Changes to a minibinder against bacterial TadA

The target was the bacterial tRNA(Arg) A34 adenosine deaminase TadA.

Target sequence: MITEKDRKYLRKCVALAAAALEKGNSPFGSILVSKDGEVLFEDHNRDAGGDNTRHPEFEIAKWAIANLTEDERKESVVYTSGEHCSMCASAHGLAGLGRIVYATSSEQLQEWKEELGAERGMLKGLAVTEVLRDIQLDGPEPELAEAIKALHYEYHRGRTKL

Starting binder: QENVFEIMMKLLDILKGSNSTRERILAALEFMDLIDEMLEELEEDGDDGDDKDEELKLAKELAKEFKKAFKEAFRREQ

A model of the two together, with the target as the first chain:
């Protein structure tokens, strides 16, 4: 269940997504939180330079392996403005990371991209549960959906000129 | 020093009128944090006097105004 504390962390992710957009990146933001509620790492998407693998959830998984024990990773929570793609879900599982909380789903993003006529890309847009077994997963959070949608609409309208 | 309702009204004005998507989003996020904190605090003390009931009513009214402004502000981005 998504708590009020979870919503505060998700709002931080949306602020990171807005920062990514301002810098010309796809608007995604994510944070890693310890079992004690400490924000250990935060990042946003950095694909503006042409590297479409620069996802914040992927960087979180790499950081967590380098900096945390196995138990600390398992006890941690990843918060994200958008549900992990297949690459990031795979990295999350292989890193032994714990609970995922997301504000908007891969399904919602697909709907918005279709509405905008944006490119679908090579990934099928699978849900995290289609990639990972036994993952503790909470989302979507509807309170934030319109703000996140607006970020994606701004990003894609800037790239789909008529 | 401004009280919390004055701050929330300013955040609503930013949400309704700013030309910056980032500014509107940050204002909306701050508003959401403030209203949630107020409602949690007021509902926890639910048997207090009439002053708490009036603040709760105002907070709920501001939350309704926020929902309207929020939908409209981000619809314009399309």
């Amino acid at each position: 269940m998504i708590t009020e504390k979870d919503r505060k962390y998700l709002r931080k992710c949306v602020a990171l997504a807005a920062a990514a957009l301002e810098k010309g990146n796809s608007p995604f933001g994510s944070i890693l939180v310890s079992k004690d509620g400490e924000v250990l790492f935060e990042d946003h998407n950095r694909d503006a330079g042409g590297d479409n693998t620069r996802h914040p959830e992927f960087e979180i998984a790499k950081w967590a392996i380098a900096n945390l024990t196995e138990d600390e990773r398992k006890e941690s929570v990843v918060y994200t403005s958008g549900e992990h793609c297949s690459m990031c879900a795979s990295a999350h599982g292989l890193a032994g990371l714990g609970r995922i909380v997301y504000a908007t789903s891969s399904e919602q993003l697909q709907e918005w991209k279709e509405e905008l006529g944006a490119e679908r890309g090579m990934l099928k847009g699978l849900a995290v549960t289609e990639v990972l077994r036994d993952i503790q997963l909470d989302g979507p959070e509807p309170e934030l959906a319109e703000a996140i949608k607006a970020l994606h609409y701004e990003y894609h309208r800037g790239r789909t000129k008529l | 020093q401004e009280n919390v309702f004055e701050i929330m009204m300013k955040l609503l004005d930013i949400l309704k009128g700013s030309n910056s998507t980032r500014e509107r989003i940050l204002a909306a996020l701050e508003f959401m944090d403030l209203i949630d904190e107020m409602l949690e605090e007021l509902e926890e003390d639910g048997d207090d006097g009439d002053d708490k009931d009036e603040e709760l009513k105002l907070a709920k009214e501001l939350a309704k105004e926020f929902k309207k402004a929020f939908k409209e502000a981000f619809r314009r981005e399309q």

Every structure and binding outcome here came from a prediction model, and none was measured.

Trial 1. L29Y replaced a leucine in the binder's second helix that lay against the target's Arg11, Val14 and Ala15. It seemed that this change was highly unfavorable to predicted binding, and the starting design remained the incumbent. The model could not place the variant reliably. The likely problem was size, since a tyrosine ring and its hydroxyl need more room than leucine does.

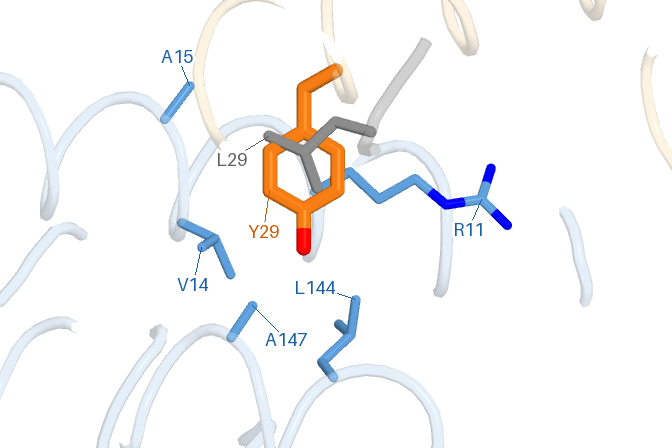
L29Y beside the target's Arg11, Val14 and Ala15, with the old side chain gray, the new one orange and target residues blue. Throughout, dashed lines are the polar contacts of just the one model drawn; only those that persist from model to model count as bonds in the text.

Trial 2. D36S changed a second-helix aspartate that formed a salt bridge with the target's Arg11 but also sat near the negatively charged Glu4 and Glu143. With serine in the binder, predicted affinity rose, and this became the incumbent. Ser36 rested against Glu4 and hydrogen-bonded to it. Relieving the repulsion and gaining that bond probably outweighed the lost salt bridge.

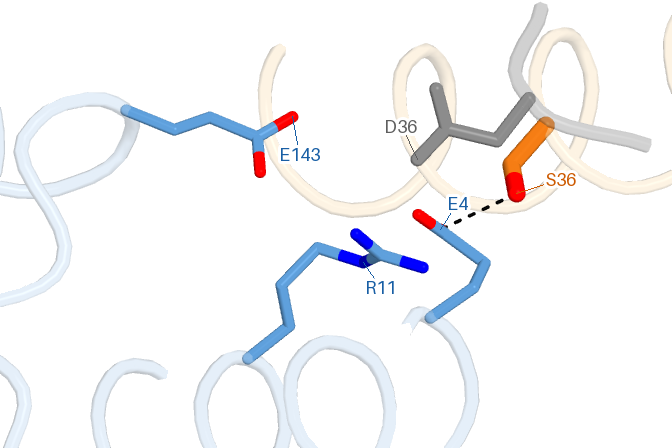
D36S with the target's Glu4, Arg11 and Glu143.

Trial 3. L29Y was tried on the new incumbent, again replacing the leucine that touched the target's Arg11, Val14 and Ala15. Honestly, the mutant looked like a big step backward in the prediction, and it was dropped. Once more there was no dependable binding position, so Ser36 had apparently done nothing to make tyrosine easier to fit.

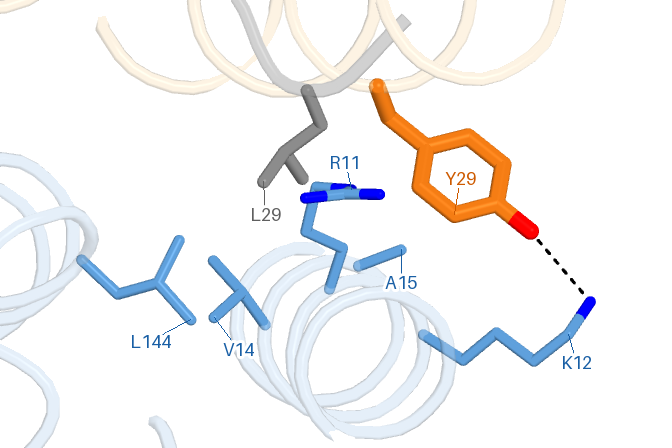
L29Y among the target's Arg11, Lys12, Val14, Ala15 and Leu144.

Trial 4. R22H and F74H went in together. Arg22, in the binder's second helix, had leaned on the target's Glu22 and formed a salt bridge with it, while Phe74, in the third helix, had covered the target's Ala150. Relative to the incumbent, the pair made the predicted interaction weaker and was discarded. His22 touched Ala18 and Glu22, hydrogen-bonding to Glu22 and the Ala18 backbone, and His74 touched Ala150 and Tyr153. The binder's Glu77 also ended up near the target's Glu154. That repulsion, the lost salt bridge or the more polar ring at 74 could each have contributed.

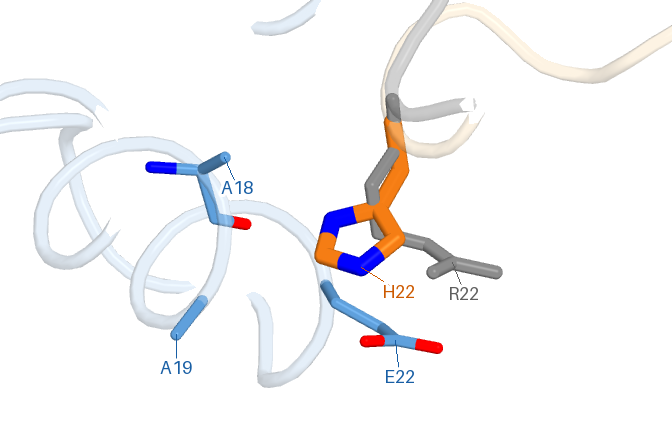
R22H with the target's Ala18, Ala19 and Glu22.

Trial 5. L26Y replaced a second-helix leucine that rested on the target's Ala15. It seemed inconsequential for predicted binding, so Leu26 stayed. Tyr26 reached both Ala15 and Ala18, the binder's Arg22 gained a salt bridge with Glu154, and its Phe74 met Glu146. There was apparently room for a ring here, but the added contacts brought no clear benefit.

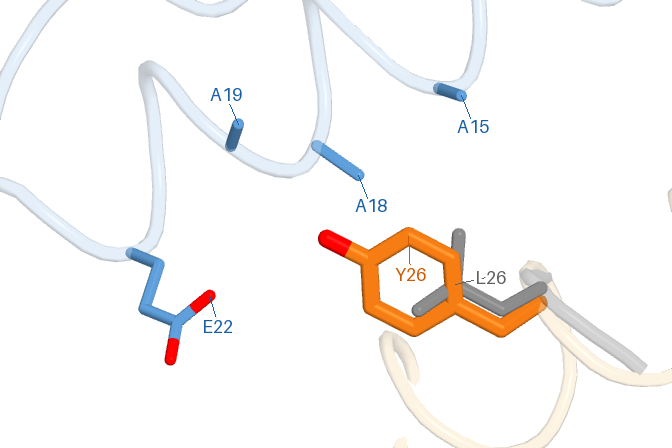
L26Y near the target's Ala15, Ala18, Ala19 and Glu22.

Trial 6. L29F put phenylalanine in place of the leucine seated on the target's Arg11, Val14 and Ala15. Predicted affinity fell, and the incumbent stood. Phe29 kept Arg11 and Val14 but traded Ala15 for Leu144. The binder's Arg22 picked up Ala18, while its Met32 lost Glu143 and Leu144 and its Ser36 lost the hydrogen bond to Glu4. This suggested that even a ring without a hydroxyl disturbed the seating of the helix.

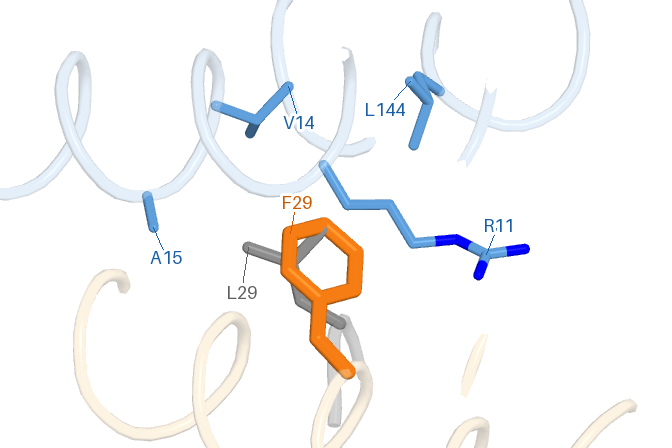
L29F with the target's Arg11, Val14, Ala15 and Leu144.

Trial 7. D33Y changed a second-helix aspartate that lay against the target's Arg11 and paired with its charge. The mutant looked like a major step backward for modelled binding and was not kept. No trustworthy complex emerged. Tyrosine may have been too bulky to replace a short polar partner for the arginine.

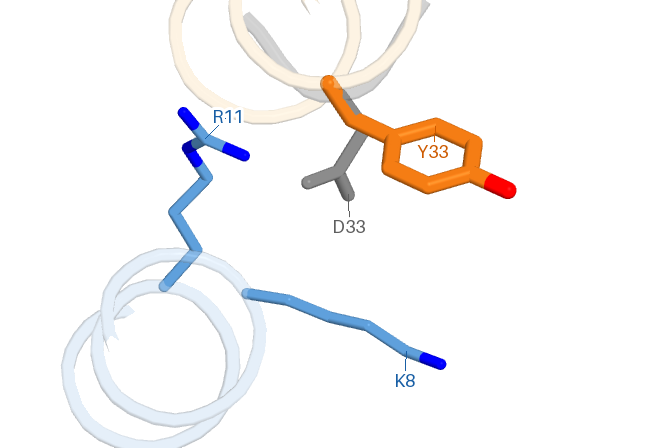
D33Y beside the target's Lys8 and Arg11.

Trial 8. E37T replaced a second-helix glutamate that formed a salt bridge with the target's Lys8. Relative to the incumbent, it made the predicted interaction neither stronger nor weaker, and Glu37 was retained. Thr37 had no lasting contact with the target. The bridge was probably worth little, as is common for charge pairs exposed to water.

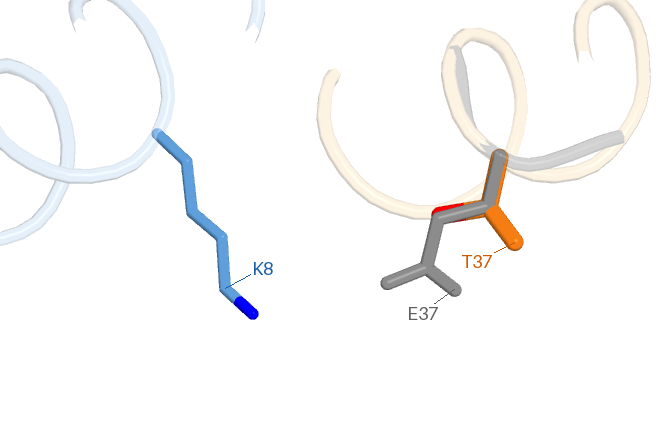
E37T with the target's Lys8.

Trial 9. A59L enlarged a third-helix residue that had no regular contact with the target. The change seemed inconsequential for predicted binding and was left out. Leu59 did not engage the target either, which probably explained the result, although the binder's Phe74 gained a contact with Glu146.

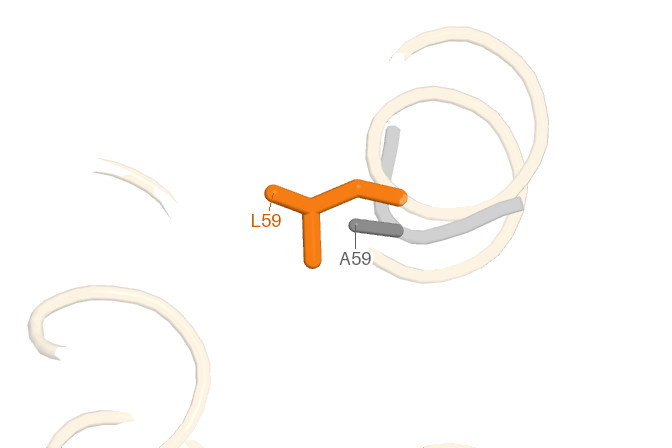
A59L, with no target residue close enough to be drawn.

Trial 10. D33N and E37D were made together in the second helix. Asp33 had touched the target's Arg11 and formed a salt bridge with it, and Glu37 had paired with Lys8. With both in the binder, predicted affinity rose, giving a new incumbent. Asn33 hydrogen-bonded to Arg11 and Asp37 kept the Lys8 bridge, while the binder's Met32 lost touch with Glu143 and Leu144. Arg11 evidently did not require a charged partner at 33, but the contacts did not explain the gain, and neither change could be credited alone.

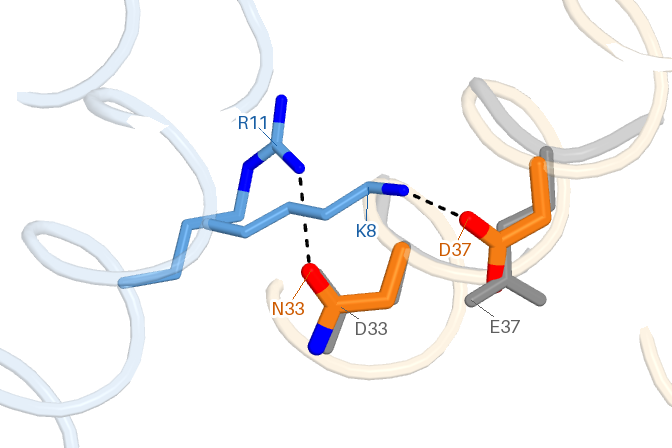
D33N and E37D with the target's Lys8 and Arg11.

Trial 11. L29F was tested alongside Asn33 and Asp37, with the binder's Leu29 still touching the target's Arg11, Val14 and Ala15. Honestly, it looked like a large step backward in the model, and leucine stayed. As in trial 6, Phe29 exchanged Ala15 for Leu144 and the binder's Arg22 reached Ala18. A poor fit for the ring remained the likely cause, though the contacts did not show why the penalty was larger.

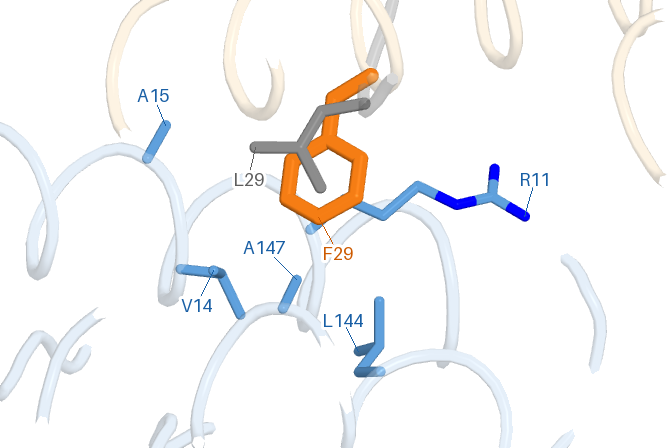
L29F among the target's Arg11, Val14, Ala15, Leu144 and Ala147.

Trial 12. I25K and S36K put lysines into the second helix. Ile25 had nestled against the target's Ala147 and Leu151, and Ser36 had touched and hydrogen-bonded to Glu4. Relative to the incumbent, the pair made the predicted interaction much weaker and was rejected. The model found no convincing way to dock it. Lys25 would have brought a charge into a hydrophobic patch, and Lys36 a long positive side chain near Arg11, so either could have been responsible.

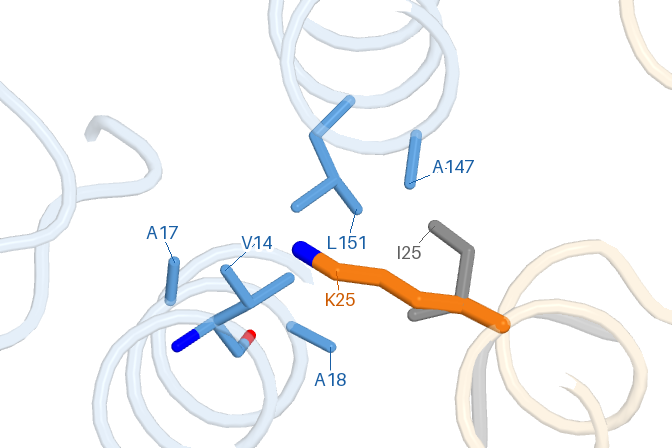
I25K, with the variant laid onto the earlier design's pose, near the target's Val14, Ala18, Ala147 and Leu151.

Trial 13. V4P and E77P introduced prolines near the binder's ends. Val4, in the first helix, had no persistent target contact, while Glu77, at the end of the third, touched the target's Ala150 and hydrogen-bonded through backbone to Arg157. The pair seemed inconsequential for predicted binding and was not carried forward. Neither proline held a contact with the target. Glu77's contacts were probably dispensable, and proline tends to be less disruptive at helix ends.

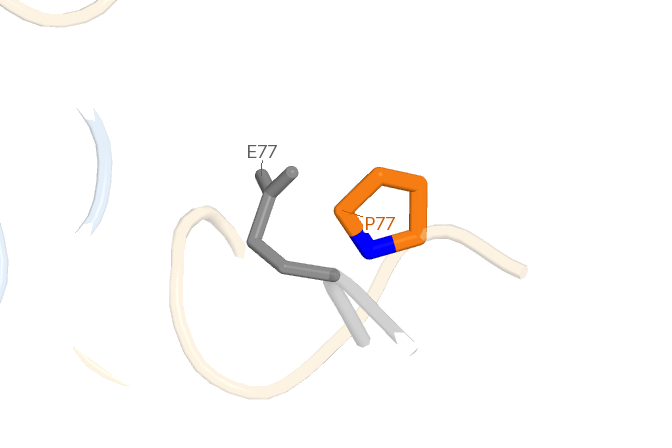
E77P, with the old binder laid onto the new pose and no target residue close enough to be drawn.

Trial 14. L29W and E77D changed the leucine on the target's Arg11, Val14 and Ala15 and the glutamate contacting Ala150 and Arg157. With both in the binder, predicted affinity fell sharply, and the incumbent was unchanged. The variant's placement was too uncertain to read contacts from. Tryptophan was the likelier culprit, given the other rings at 29 and the tolerance for proline at 77, but it was not tested alone.

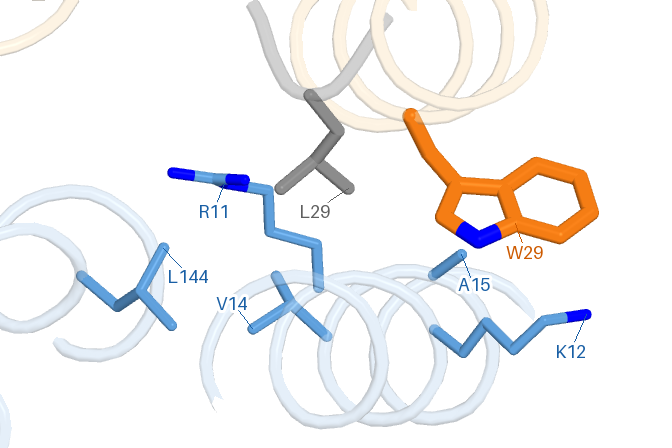
L29W among the target's Arg11, Lys12, Val14, Ala15 and Leu144.

Trial 15. R22I replaced the binder arginine that lay along the target's Glu22 and formed a salt bridge with it. The mutant looked like an improvement in predicted binding and became the incumbent. Ile22 sat against the target's Leu21 and Glu22. Elsewhere, the binder's Thr21 gained a packing contact with Glu154, and its Glu77 a salt bridge with Arg157. Hydrophobic contact with Leu21, which His22 had not made, plausibly offered more than the charge pair.

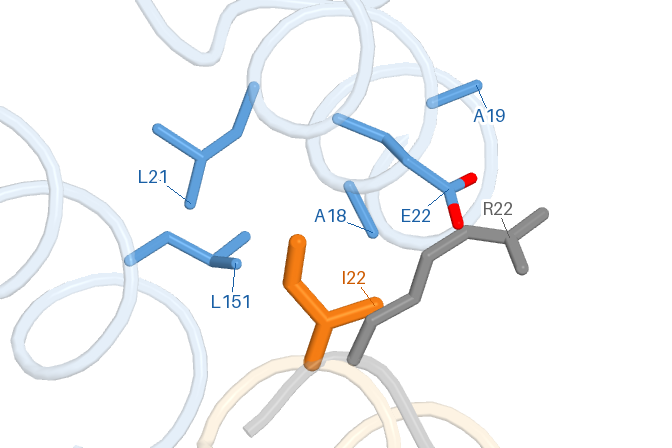
R22I with the target's Ala18, Ala19, Leu21, Glu22 and Leu151.

Trial 16. M32G and S36K changed the second-helix methionine resting on the target's Arg11 and the serine bonded to Glu4. Relative to the incumbent, they made the predicted interaction far weaker, and neither was kept. No reliable bound arrangement was found. Glycine removed a side chain and may have loosened the helix, while Lys36 may have crowded the site. Lys36 had also featured in trial 12, but neither trial isolated it.

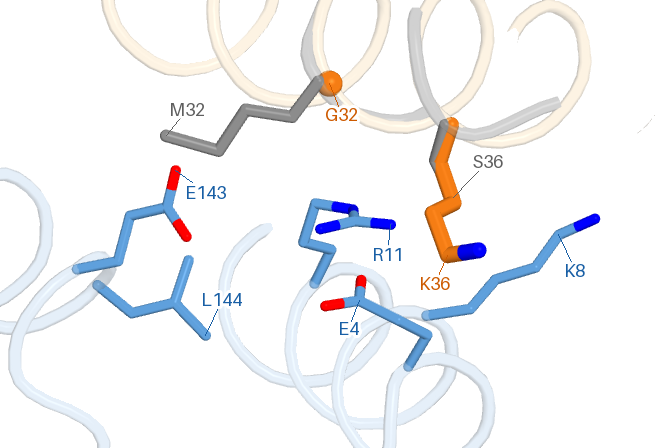
S36K and M32G with the target's Glu4, Lys8, Arg11, Glu143 and Leu144.

Trial 17. I25V trimmed the second-helix isoleucine that lay against the target's Ala147 and Leu151. It seemed favorable to predicted binding and was kept. Val25 retained both contacts, and the binder's Leu26 now reached Ala18, although its Thr21 lost a hydrogen bond to Glu154. The smaller side chain may have let the helix settle more snugly.

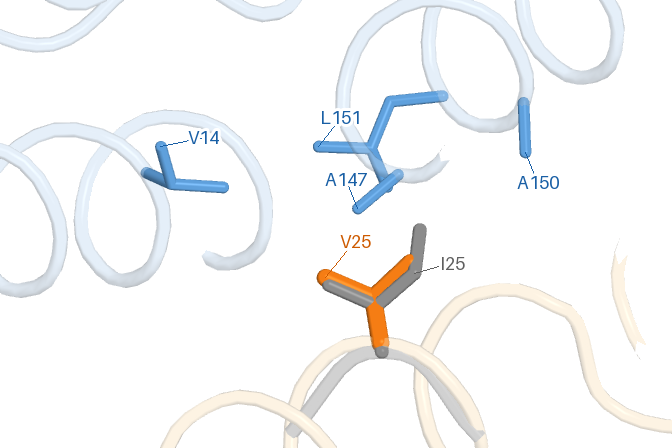
I25V with the target's Val14, Ala147, Ala150 and Leu151.

That variant was the best overall. It carried R22I, I25V, D33N, D36S and E37D, had a confidently modelled interface, and was predicted to bind far better than the starting design.

Final binder: QENVFEIMMKLLDILKGSNSTIERVLAALEFMNLISDMLEELEEDGDDGDDKDEELKLAKELAKEFKKAFKEAFRREQ

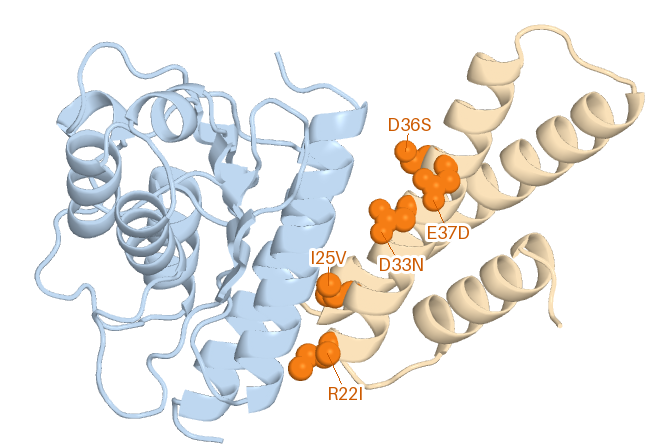
The whole final complex, with the target pale blue, the binder pale orange and side chains that differ from the start as orange spheres.

Against this target, the predictions favored a binder whose second helix presented aliphatic side chains to a helical surface rich in alanine. That meant leucine at 29 on the target's Arg11, Val14 and Ala15, valine at 25 on Ala147 and Leu151, and isoleucine at 22 on Leu21 and Glu22. Position 26, over Ala15 and Ala18, accepted leucine or tyrosine. The binder's Thr21 added contact with Ala150 and Glu154, and its Met32 with Arg11. From the third helix, Phe70 covered Glu146 and Ala147, and Phe74 covered Ala150.

Toward the target's charged residues, the predictions favored short polar side chains: serine at 36 for Glu4, and asparagine at 33 for Arg11, the latter tested only together with Asp37. The binder's Asp37 and Glu40 both paired with Lys8, although the bridge from 37 had earlier looked optional.

The predictions argued against aromatic rings at 29, tyrosine at 33 and aspartate at 36. Lysine at 25 or 36, glycine at 32 and histidine at 22 or 74 were also suspect, though each fared poorly only in combination with another change.